# Residue replacements in a nanobody against a putative pterin-4-alpha-carbinolamine dehydratase

The nanobody covered a helix, a neighboring strand and the adjoining loops of its target, a putative pterin-4-alpha-carbinolamine dehydratase. This surface mixed hydrophobic and charged side chains with exposed backbone. All structures and binding effects described here were inferred by computation, not observed in experiments.

Target sequence: MVSLIEKNQLDSFIEKNPSWIIDNKTIKKEFKFENFIEAFGFMSKVALLSEKIDHHPDWQNIYNKVKINLTTHDKGGITTNDIKLAEAIDKLINS

Starting nanobody: EVQLLESGGGEVQPGGSLRLSCAASGFTFENSYMSWYRQAPGKQREWVSVIKDPRRIRYAESVKGRFTISRDNAKNTLYLQMSSLRAEDTAVYYCARYNQDDDDYVDTSWGQGTLVTVKP

This is the structural model for those sequences.
Amino acid sequence: MVSLIEKNQLDSFIEKNPSWIIDNKTIKKEFKFENFIEAFGFMSKVALLSEKIDHHPDWQNIYNKVKINLTTHDKGGITTNDIKLAEAIDKLINS
Amino acid sequence: EVQLLESGGGEVQPGGSLRLSCAASGFTFENSYMSWYRQAPGKQREWVSVIKDPRRIRYAESVKGRFTISRDNAKNTLYLQMSSLRAEDTAVYYCARYNQDDDDYVDTSWGQGTLVTVKP
């Protein structure tokens, strides 16, 4: 059962993943690529990760930029599913 | 109410140094994670550094070895010592503290920023 993230879990996330910005019960990050093909390829990989985790982003793509916003709407805030997806996305970029 | 006030920005030549300060009030400063972010014209706001205590300090790769974050809990002040400045460091620098008011509400509090300009 997924619940809202606890203070110590959020602290750990901030320390380990400070490039994600916390904004109004959401974690956000913008990614920039060389061109649209690279951005779309990234989004395709994120889509597969999202299906595997069964947790999906609120996101936007404009040409070579992808904005990813993560929150758990039915819980009204950030859950461990949001953190799990954020970390998986960062690993995807770093690999 | 949370207040964050940055200072110390200005114009500097490449290779120069600046020290930014952020005066904080309205929360228990000693126990909080404090961060610096920056935003160059036409770019997204990017993370620079975070500190909680001397053992818990992180830097963005682009500033490692050139910038040093520190804090003075007695003065409720966060610092960023910048050296070996480059044109790409030109940005408005923001002090940030994420809110831990209660379990249901998390957000980031931002200062108004201080401009650093590294002349080409």
């Amino acid at each position: 059962m997924v619940s809202l993230i606890e203070k110590n879990q959020l602290d750990s996330f901030i320390e380990k993943n400070p490039s994600w910005i916390i904004d109004n019960k959401t974690i956000k990050k913008e990614f920039k690529f060389e061109n649209f093909i690279e951005a779309f390829g990234f989004m395709s990989k994120v889509a597969l990760l999202s299906e595997k985790i069964d947790h999906h982003p609120d996101w936007q793509n404009i040409y070579n930029k992808v904005k990813i916003n993560l929150t758990t709407h039915d819980k009204g805030g950030i859950t461990t599913n949001d953190i799990k997806l954020a970390e998986a996305i960062d690993k995807l970029i770093n690999s | 109410e949370v207040q964050l006030l940055e200072s110390g920005g200005g114009e500097v030549q490449p290779g120069g140094s600046l020290r930014l300060s952020c005066a904080a009030s309205g929360f228990t400063f000693e126990n909080s994670y404090m961060s610096w972010y920056r935003q160059a014209p036409g770019k997204q706001r990017e993370w620079v550094s975070v500190i909680k205590d001397p053992r818990r300090i992180r830097y963005a790769e682009s500033v490692k070895g050139r910038f040093t974050i520190s804090r003075d809990n007695a003065k409720n002040t966060l610092y960023l010592q910048m050296s070996s400045l480059r044109a790409e460091d030109t940005a408005v620098y923001y002090c940030a503290r994420y809110n831990q008011d209660d379990d249901d509400y998390v957000d980031t509090s931002w200062g108004q920023g201080t401009l650093v300009t590294v002349k080409p």

Residues were numbered sequentially along each chain, not by an antibody scheme. Each candidate carried one replacement and was compared with the reference, the best design up to that point.

## Glycine in place of Tyr105

Put simply, glycine in place of Tyr105 was predicted to make the binder stick less tightly. The tyrosine, in the CDR3 binding loop, had rested against target Lys25, and without it the binder could not be placed reliably. Lost packing or a looser loop may have been responsible.

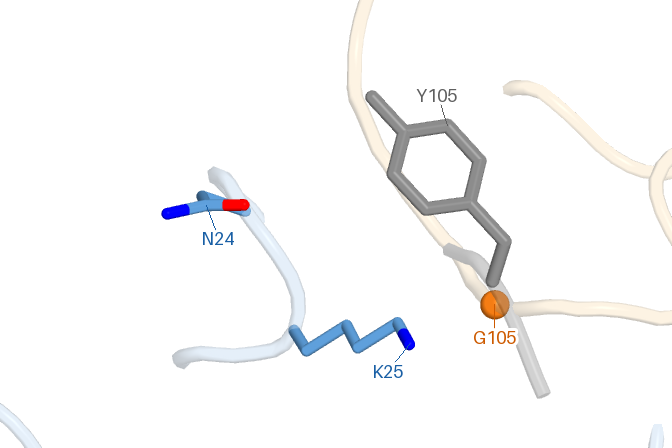
Glycine (orange) in place of binder Tyr105 (gray), with target Asn24 and Lys25 (blue). Dashes in these pictures mark polar contacts in a single prediction; only those that persist from model to model count as bonds in the text.

## Leucine in place of Asp107

Leucine in place of Asp107, in CDR3, had an unfavorable computed effect on binding. The aspartate had lain against the like-charged target Asp23 and hydrogen-bonded to the backbone of target Asn24. Leucine removed the charge but could not supply that bond, and the candidate had no dependable binding geometry.

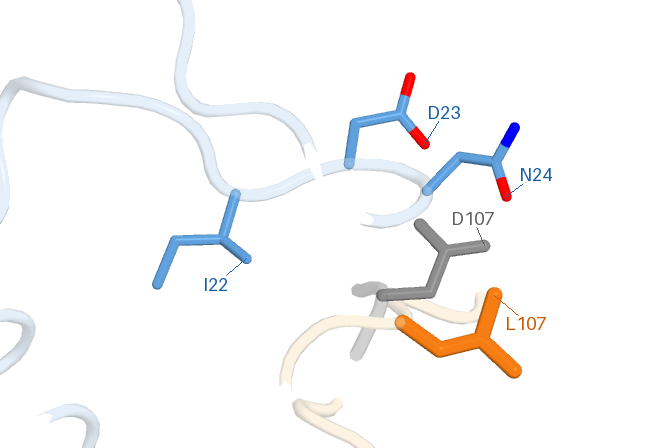
Leucine in place of binder Asp107, with target Ile22, Asp23 and Asn24.

## Tyrosine in place of Asp103

Per the model, tyrosine in place of Asp103 probably raised affinity. This CDR3 aspartate had made no steady contact, whereas tyrosine lay against target Glu6 and Lys7 and hydrogen-bonded to the Lys7 backbone, plausibly extending the interface. Binder Arg58 also gained packing with target Glu15, while binder Tyr98 lost it with target Ile22. The candidate became the reference.

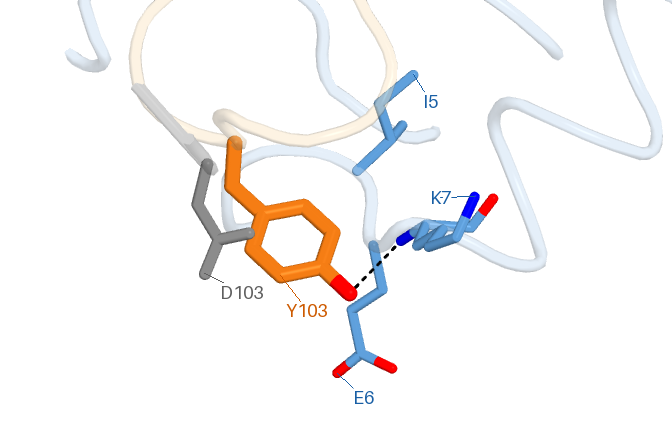
Tyrosine in place of binder Asp103, with target Ile5, Glu6 and Lys7.

## Methionine in place of Asp107

With methionine in place of Asp107, predicted recognition of the target was far poorer than in the reference. Although flexible, methionine could not reproduce the aspartate's hydrogen bond to target Asn24, and no convincing complex emerged.

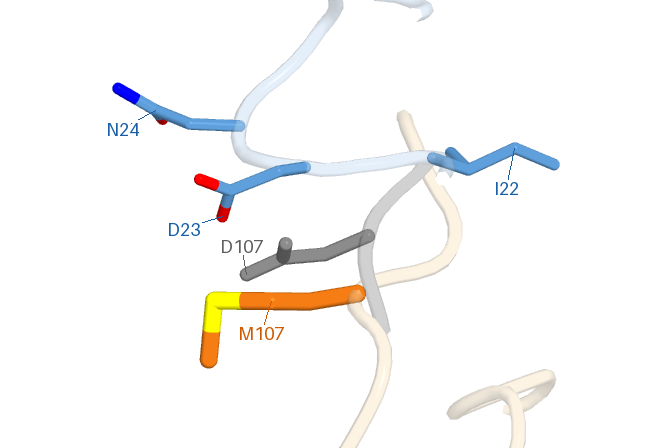
Methionine in place of binder Asp107, with target Ile22, Asp23 and Asn24.

## Tyrosine in place of Asp107

Tyrosine in place of Asp107 was expected to make the binder hold far less tightly. Its position on the target became uncertain. Tyrosine can form hydrogen bonds, but its hydroxyl probably lay too far out to replace the short aspartate at the backbone of target Asn24.

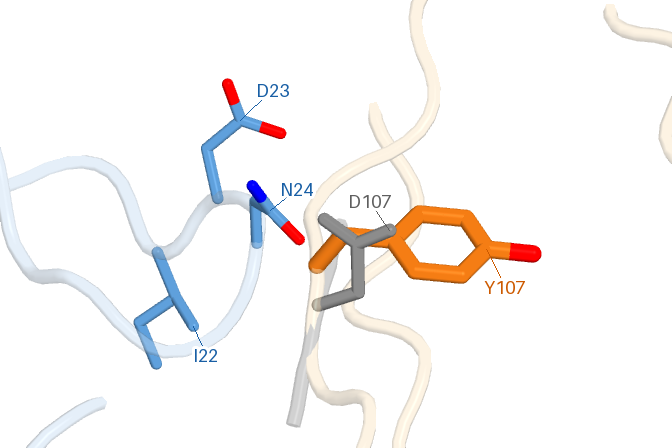
Tyrosine in place of binder Asp107, with target Ile22, Asp23 and Asn24.

## Glutamate in place of Val106

The modelled effect of glutamate in place of Val106 was strongly unfavorable for binding. This CDR3 valine had nestled against target Ile22 and Ile78 while pairing its backbone with that of target Lys25. The candidate had no reliable placement, consistent with the cost of burying a charge among hydrophobic side chains.

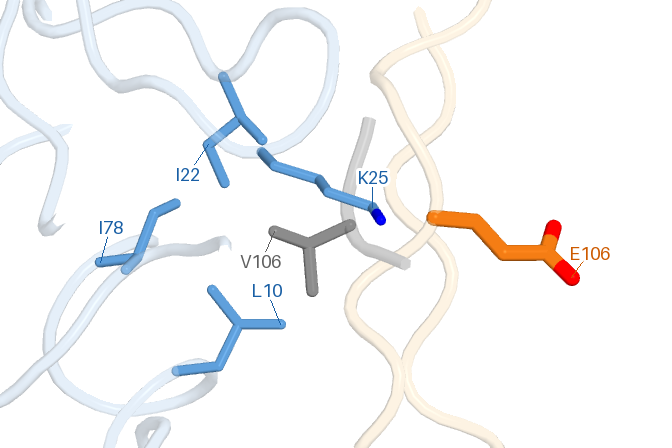
Glutamate in place of binder Val106, overlaid on the earlier design's pose, with target Leu10, Ile22, Lys25 and Ile78.

## Glycine in place of Arg58

According to the model, glycine in place of Arg58 probably lowered affinity sharply. The CDR2 arginine had lain along target Glu15 and Lys16 and hydrogen-bonded to the Glu15 backbone. Glycine left the binding mode unresolved, suggesting that this hold on the end of the helix mattered.

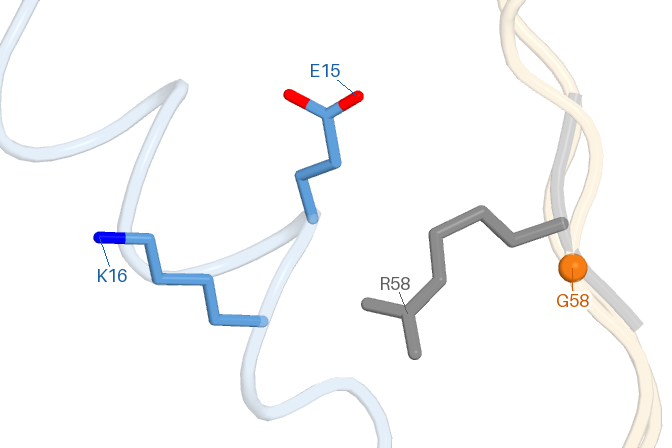
Glycine in place of binder Arg58, with target Glu15 and Lys16.

## Proline in place of Val50

In the candidate with proline in place of Val50, computed recognition fell far below that of the reference. The CDR2 valine had only grazed target Ile14, so contacts did not explain why no credible complex remained. Proline may have distorted the nanobody's own backbone.

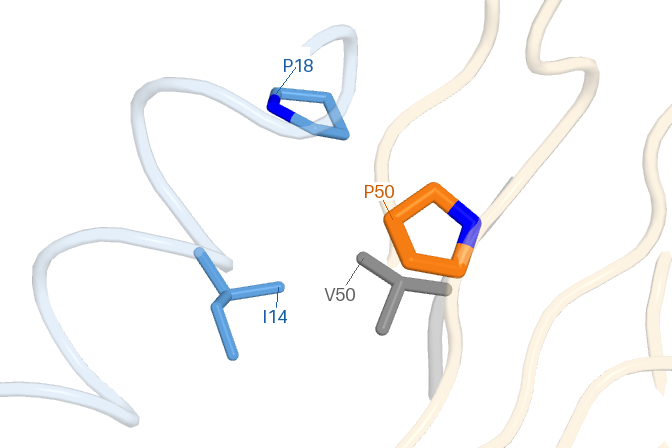
Proline in place of binder Val50, with target Ile14 and Pro18.

## Aspartate in place of Lys52

In short, aspartate in place of Lys52 made predicted binding much weaker. The CDR2 lysine had sat near the like-charged target Lys7, yet reversing its charge left the binder without a well-defined position. That contact did not account for the result.

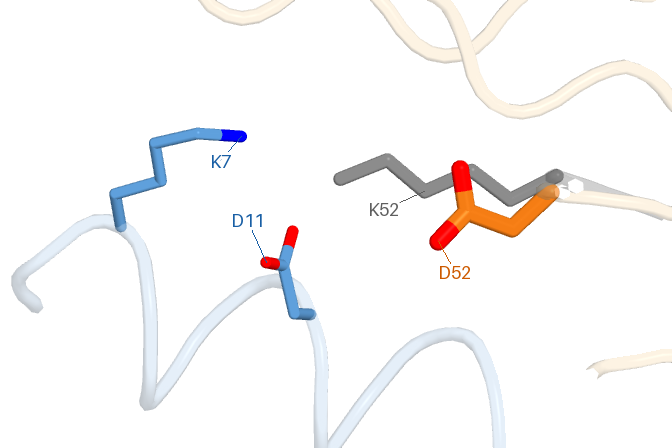
Aspartate in place of binder Lys52, overlaid on the earlier design's pose, with target Lys7 and Asp11.

## Histidine in place of Tyr33

Histidine in place of Tyr33, in CDR1, had a favorable predicted effect on binding. Both rings contacted target Asp11, Ile14 and Glu15 and hydrogen-bonded to Glu15. Elsewhere, binder Tyr37 gained packing with target Ile21 and binder Arg56 formed a salt bridge with target Glu15, while binder Tyr103 lost its bond to target Lys7. The smaller ring may have let its neighbors settle better. His33 was carried forward.

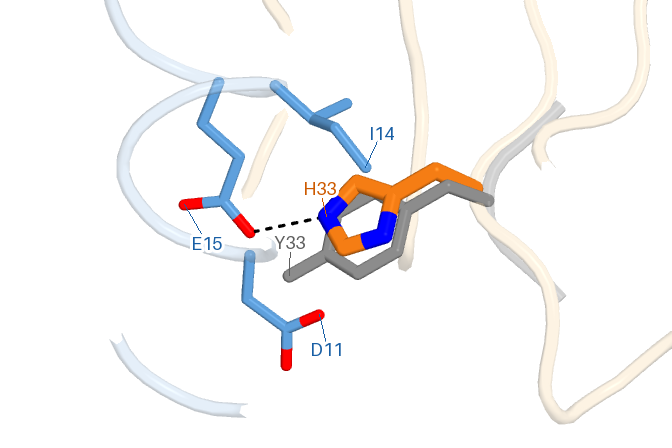
Histidine in place of binder Tyr33, with target Asp11, Ile14 and Glu15.

## Glutamine in place of Asp107

The model indicated that glutamine in place of Asp107 probably reduced affinity greatly. Glutamine only brushed target Ile22, Asp23 and Asn24, without the hydrogen bond to Asn24, and binder Gln100 lost its packing against target Leu10 and Ile14. Polarity alone appeared insufficient without aspartate's length or charge.

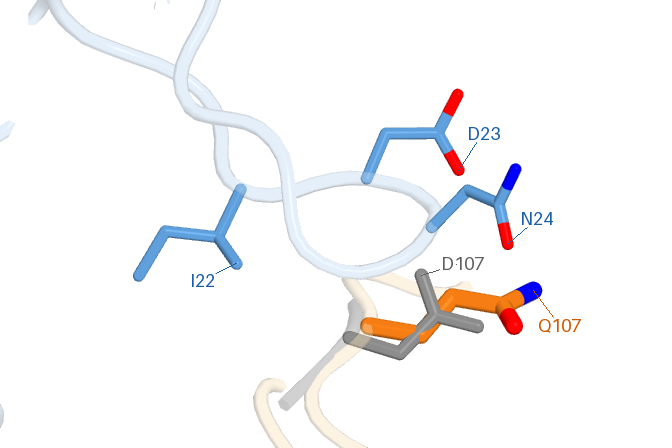
Glutamine in place of binder Asp107, with target Ile22, Asp23 and Asn24.

## Tyrosine in place of Lys52

With tyrosine in place of Lys52, modelled recognition was much poorer than in the reference. Removing the positive charge near target Lys7 again gave no trustworthy arrangement. The lysine may have supported its own loop or complemented the acidic residues of the target helix, although no direct contact showed this.

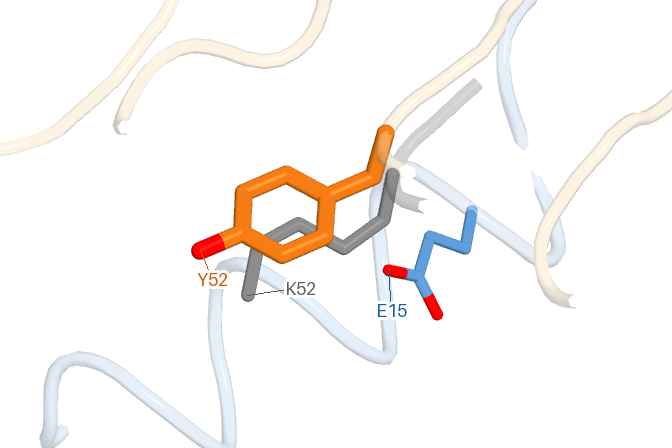
Tyrosine in place of binder Lys52, with target Glu15.

## Valine in place of Thr108

Valine in place of Thr108 was predicted to loosen the binder's grip greatly. This CDR3 threonine had hydrogen-bonded to the backbone of target Ile22 through both its backbone and its side chain. Valine has a similar shape but no hydroxyl, so the lack of a settled complex pointed to the side-chain bond.

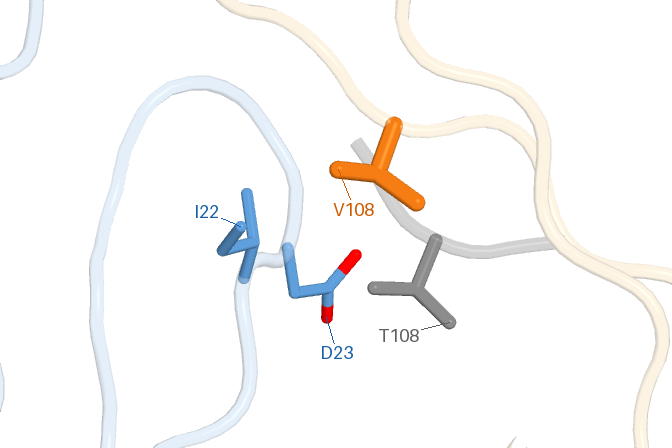
Valine in place of binder Thr108, with target Ile22 and Asp23.

## Glycine in place of Asp104

The computed effect of glycine in place of Asp104, in CDR3, was strongly favorable for binding. Aspartate had only skimmed target Leu4 and Lys25, and glycine touched target Leu4 and Ile5 just as lightly. Elsewhere, binder Arg58 and Gln100 gained hydrogen bonds to the backbones of target Lys16 and Ile5, respectively, and binder Tyr105 came to rest on target Leu4.

In exchange, binder Arg56 lost packing with target Glu15, and Gln100 gave up its bond to target Asp11 and its packing with target Ile14. Glycine's backbone freedom, or the removal of a charge, may have let the loop reseat. This candidate became the reference.

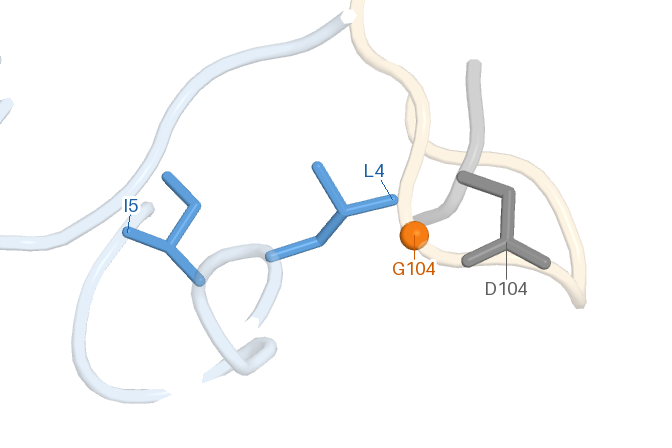
Glycine in place of binder Asp104, with target Leu4 and Ile5.

## Leucine in place of His33

Per the model, leucine in place of His33 probably lowered affinity. Leucine still covered target Asp11, Ile14 and Glu15 but lacked the hydrogen bond to Glu15 that both histidine and tyrosine had made, a likely cause. CDR3 packing also shifted, with gains at target Lys7 and Lys25 and losses at target Leu4, Ile22 and Gly76.

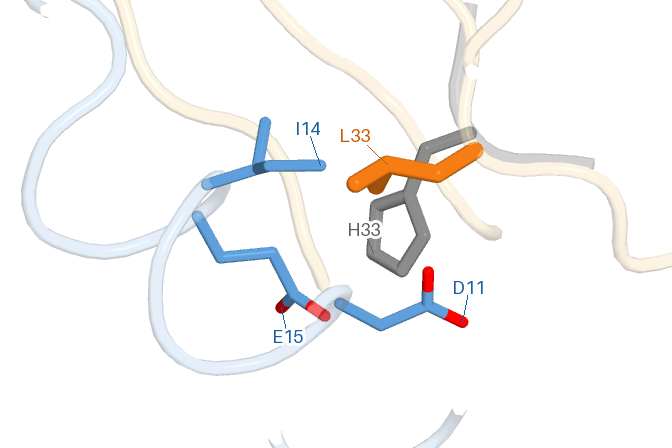
Leucine in place of binder His33, with target Asp11, Ile14 and Glu15.

## Methionine in place of Asp107, alongside His33 and Gly104

When methionine in place of Asp107 was tried on this later reference, predicted recognition was again far poorer. The aspartate's bond and packing with target Asn24 dwindled to a glancing contact, and binder Arg58 lost its bond to target Lys16. New packing between binder Trp47 and target Ser19 evidently did not compensate.

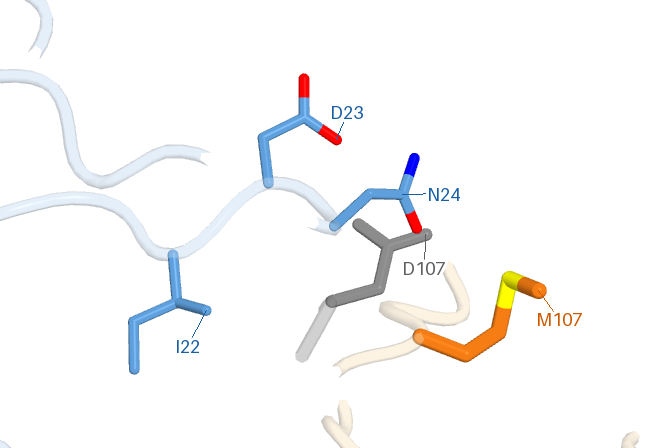
Methionine in place of binder Asp107, with target Ile22, Asp23 and Asn24.

## Alanine in place of Val106

Put simply, alanine in place of Val106 was expected to make the binder stick less tightly. Alanine kept the backbone pairing with target Lys25 but lost valine's packing against target Leu10, Ile22 and Ile78, probably leaving that hydrophobic patch underfilled. Binder Asp107 also lost packing with target Asn24, while binder Arg56 regained it with target Glu15.

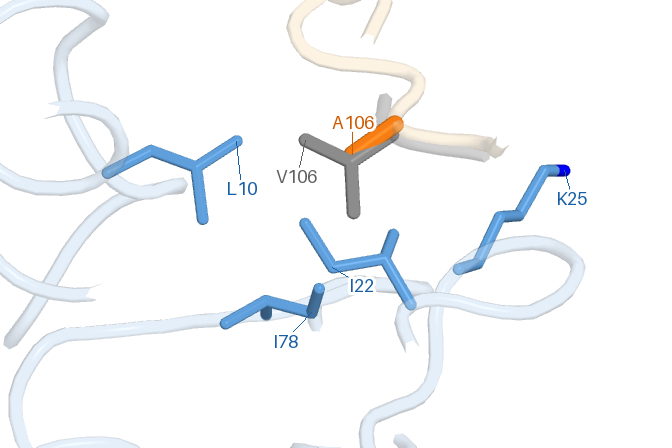
Alanine in place of binder Val106, with target Leu10, Ile22, Lys25 and Ile78.

## Tryptophan in place of Gly104

Tryptophan in place of Gly104 had a strongly unfavorable modelled effect on binding. Glycine had made only faint contact with target Leu4 and Ile5, and the tryptophan candidate could not be positioned with confidence. Its bulk or reduced flexibility may have disrupted the loop's fit.

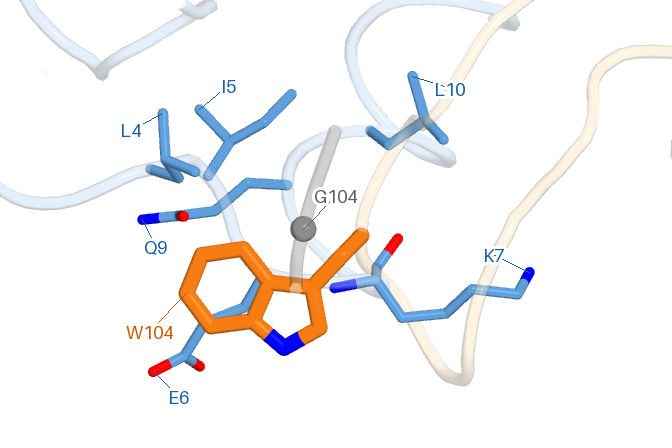
Tryptophan in place of binder Gly104, overlaid on the earlier design's pose, with target Leu4, Ile5, Glu6, Lys7, Gln9 and Leu10.

## Asparagine in place of Val106

With asparagine in place of Val106, computed recognition was far poorer than in the reference. Asparagine kept the contacts with target Leu10, Lys25 and Ile78 but no longer packed against target Ile22. Backbone hydrogen bonds were gained with target Asn24 and, through binder Thr108, with Ile22, while binder Tyr105 and Asp107 lost packing. The cost of a polar amide in a hydrophobic patch probably outweighed the added bonds.

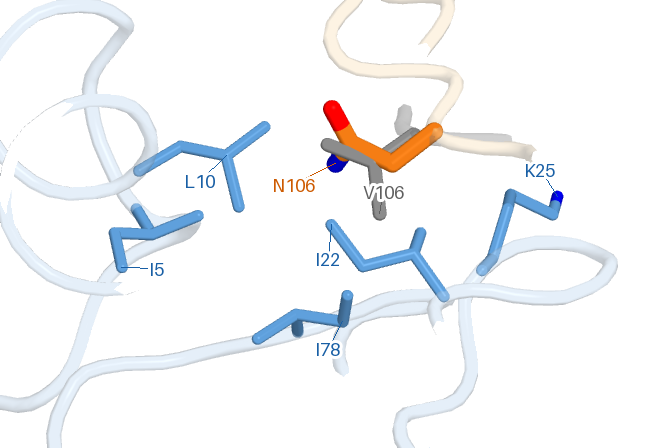
Asparagine in place of binder Val106, with target Ile5, Leu10, Ile22, Lys25 and Ile78.

## The design with His33, Tyr103 and Gly104

The best design combined histidine in place of Tyr33, tyrosine in place of Asp103 and glycine in place of Asp104. It was predicted to bind far better than the starting nanobody, and its interface was modelled with confidence.

Final sequence: EVQLLESGGGEVQPGGSLRLSCAASGFTFENSHMSWYRQAPGKQREWVSVIKDPRRIRYAESVKGRFTISRDNAKNTLYLQMSSLRAEDTAVYYCARYNQDDYGYVDTSWGQGTLVTVKP

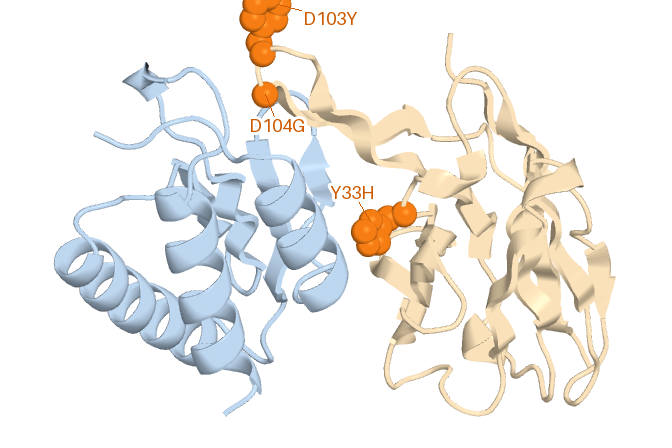
The final complex, with the target in pale blue, the binder in pale orange and the side chains that differ from the start as orange spheres.

## What the predictions favored against this target

The predictions favored a CDR3 that followed the target's strand and adjoining loop. This meant a hydrophobic valine at binder position 106 against target Leu10, Ile22 and Ile78, followed by short side chains that bonded to target backbone, Asp107 and Thr108. Tyrosine at 105 supplied packing, and small, flexible glycine suited 104. Tyrosine was preferred to aspartate at 103, although it had no steady contact in the final complex.

Along the target helix, the predictions favored a compact hydrogen-bonding ring at binder position 33 and arginine at 58. Binder Tyr98 and Gln100, with framework Tyr37, Gln44, Trp47 and Trp110, completed the interface but were never varied.

The predictions disfavored polar or undersized residues at binder position 106, bulk at 104, proline at 50, glycine at 58 or 105, and loss of side-chain hydrogen bonding at 33 or 108. They also argued against removing a charge merely because a like charge lay nearby, since every replacement tried for binder Lys52 or Asp107 weakened predicted binding.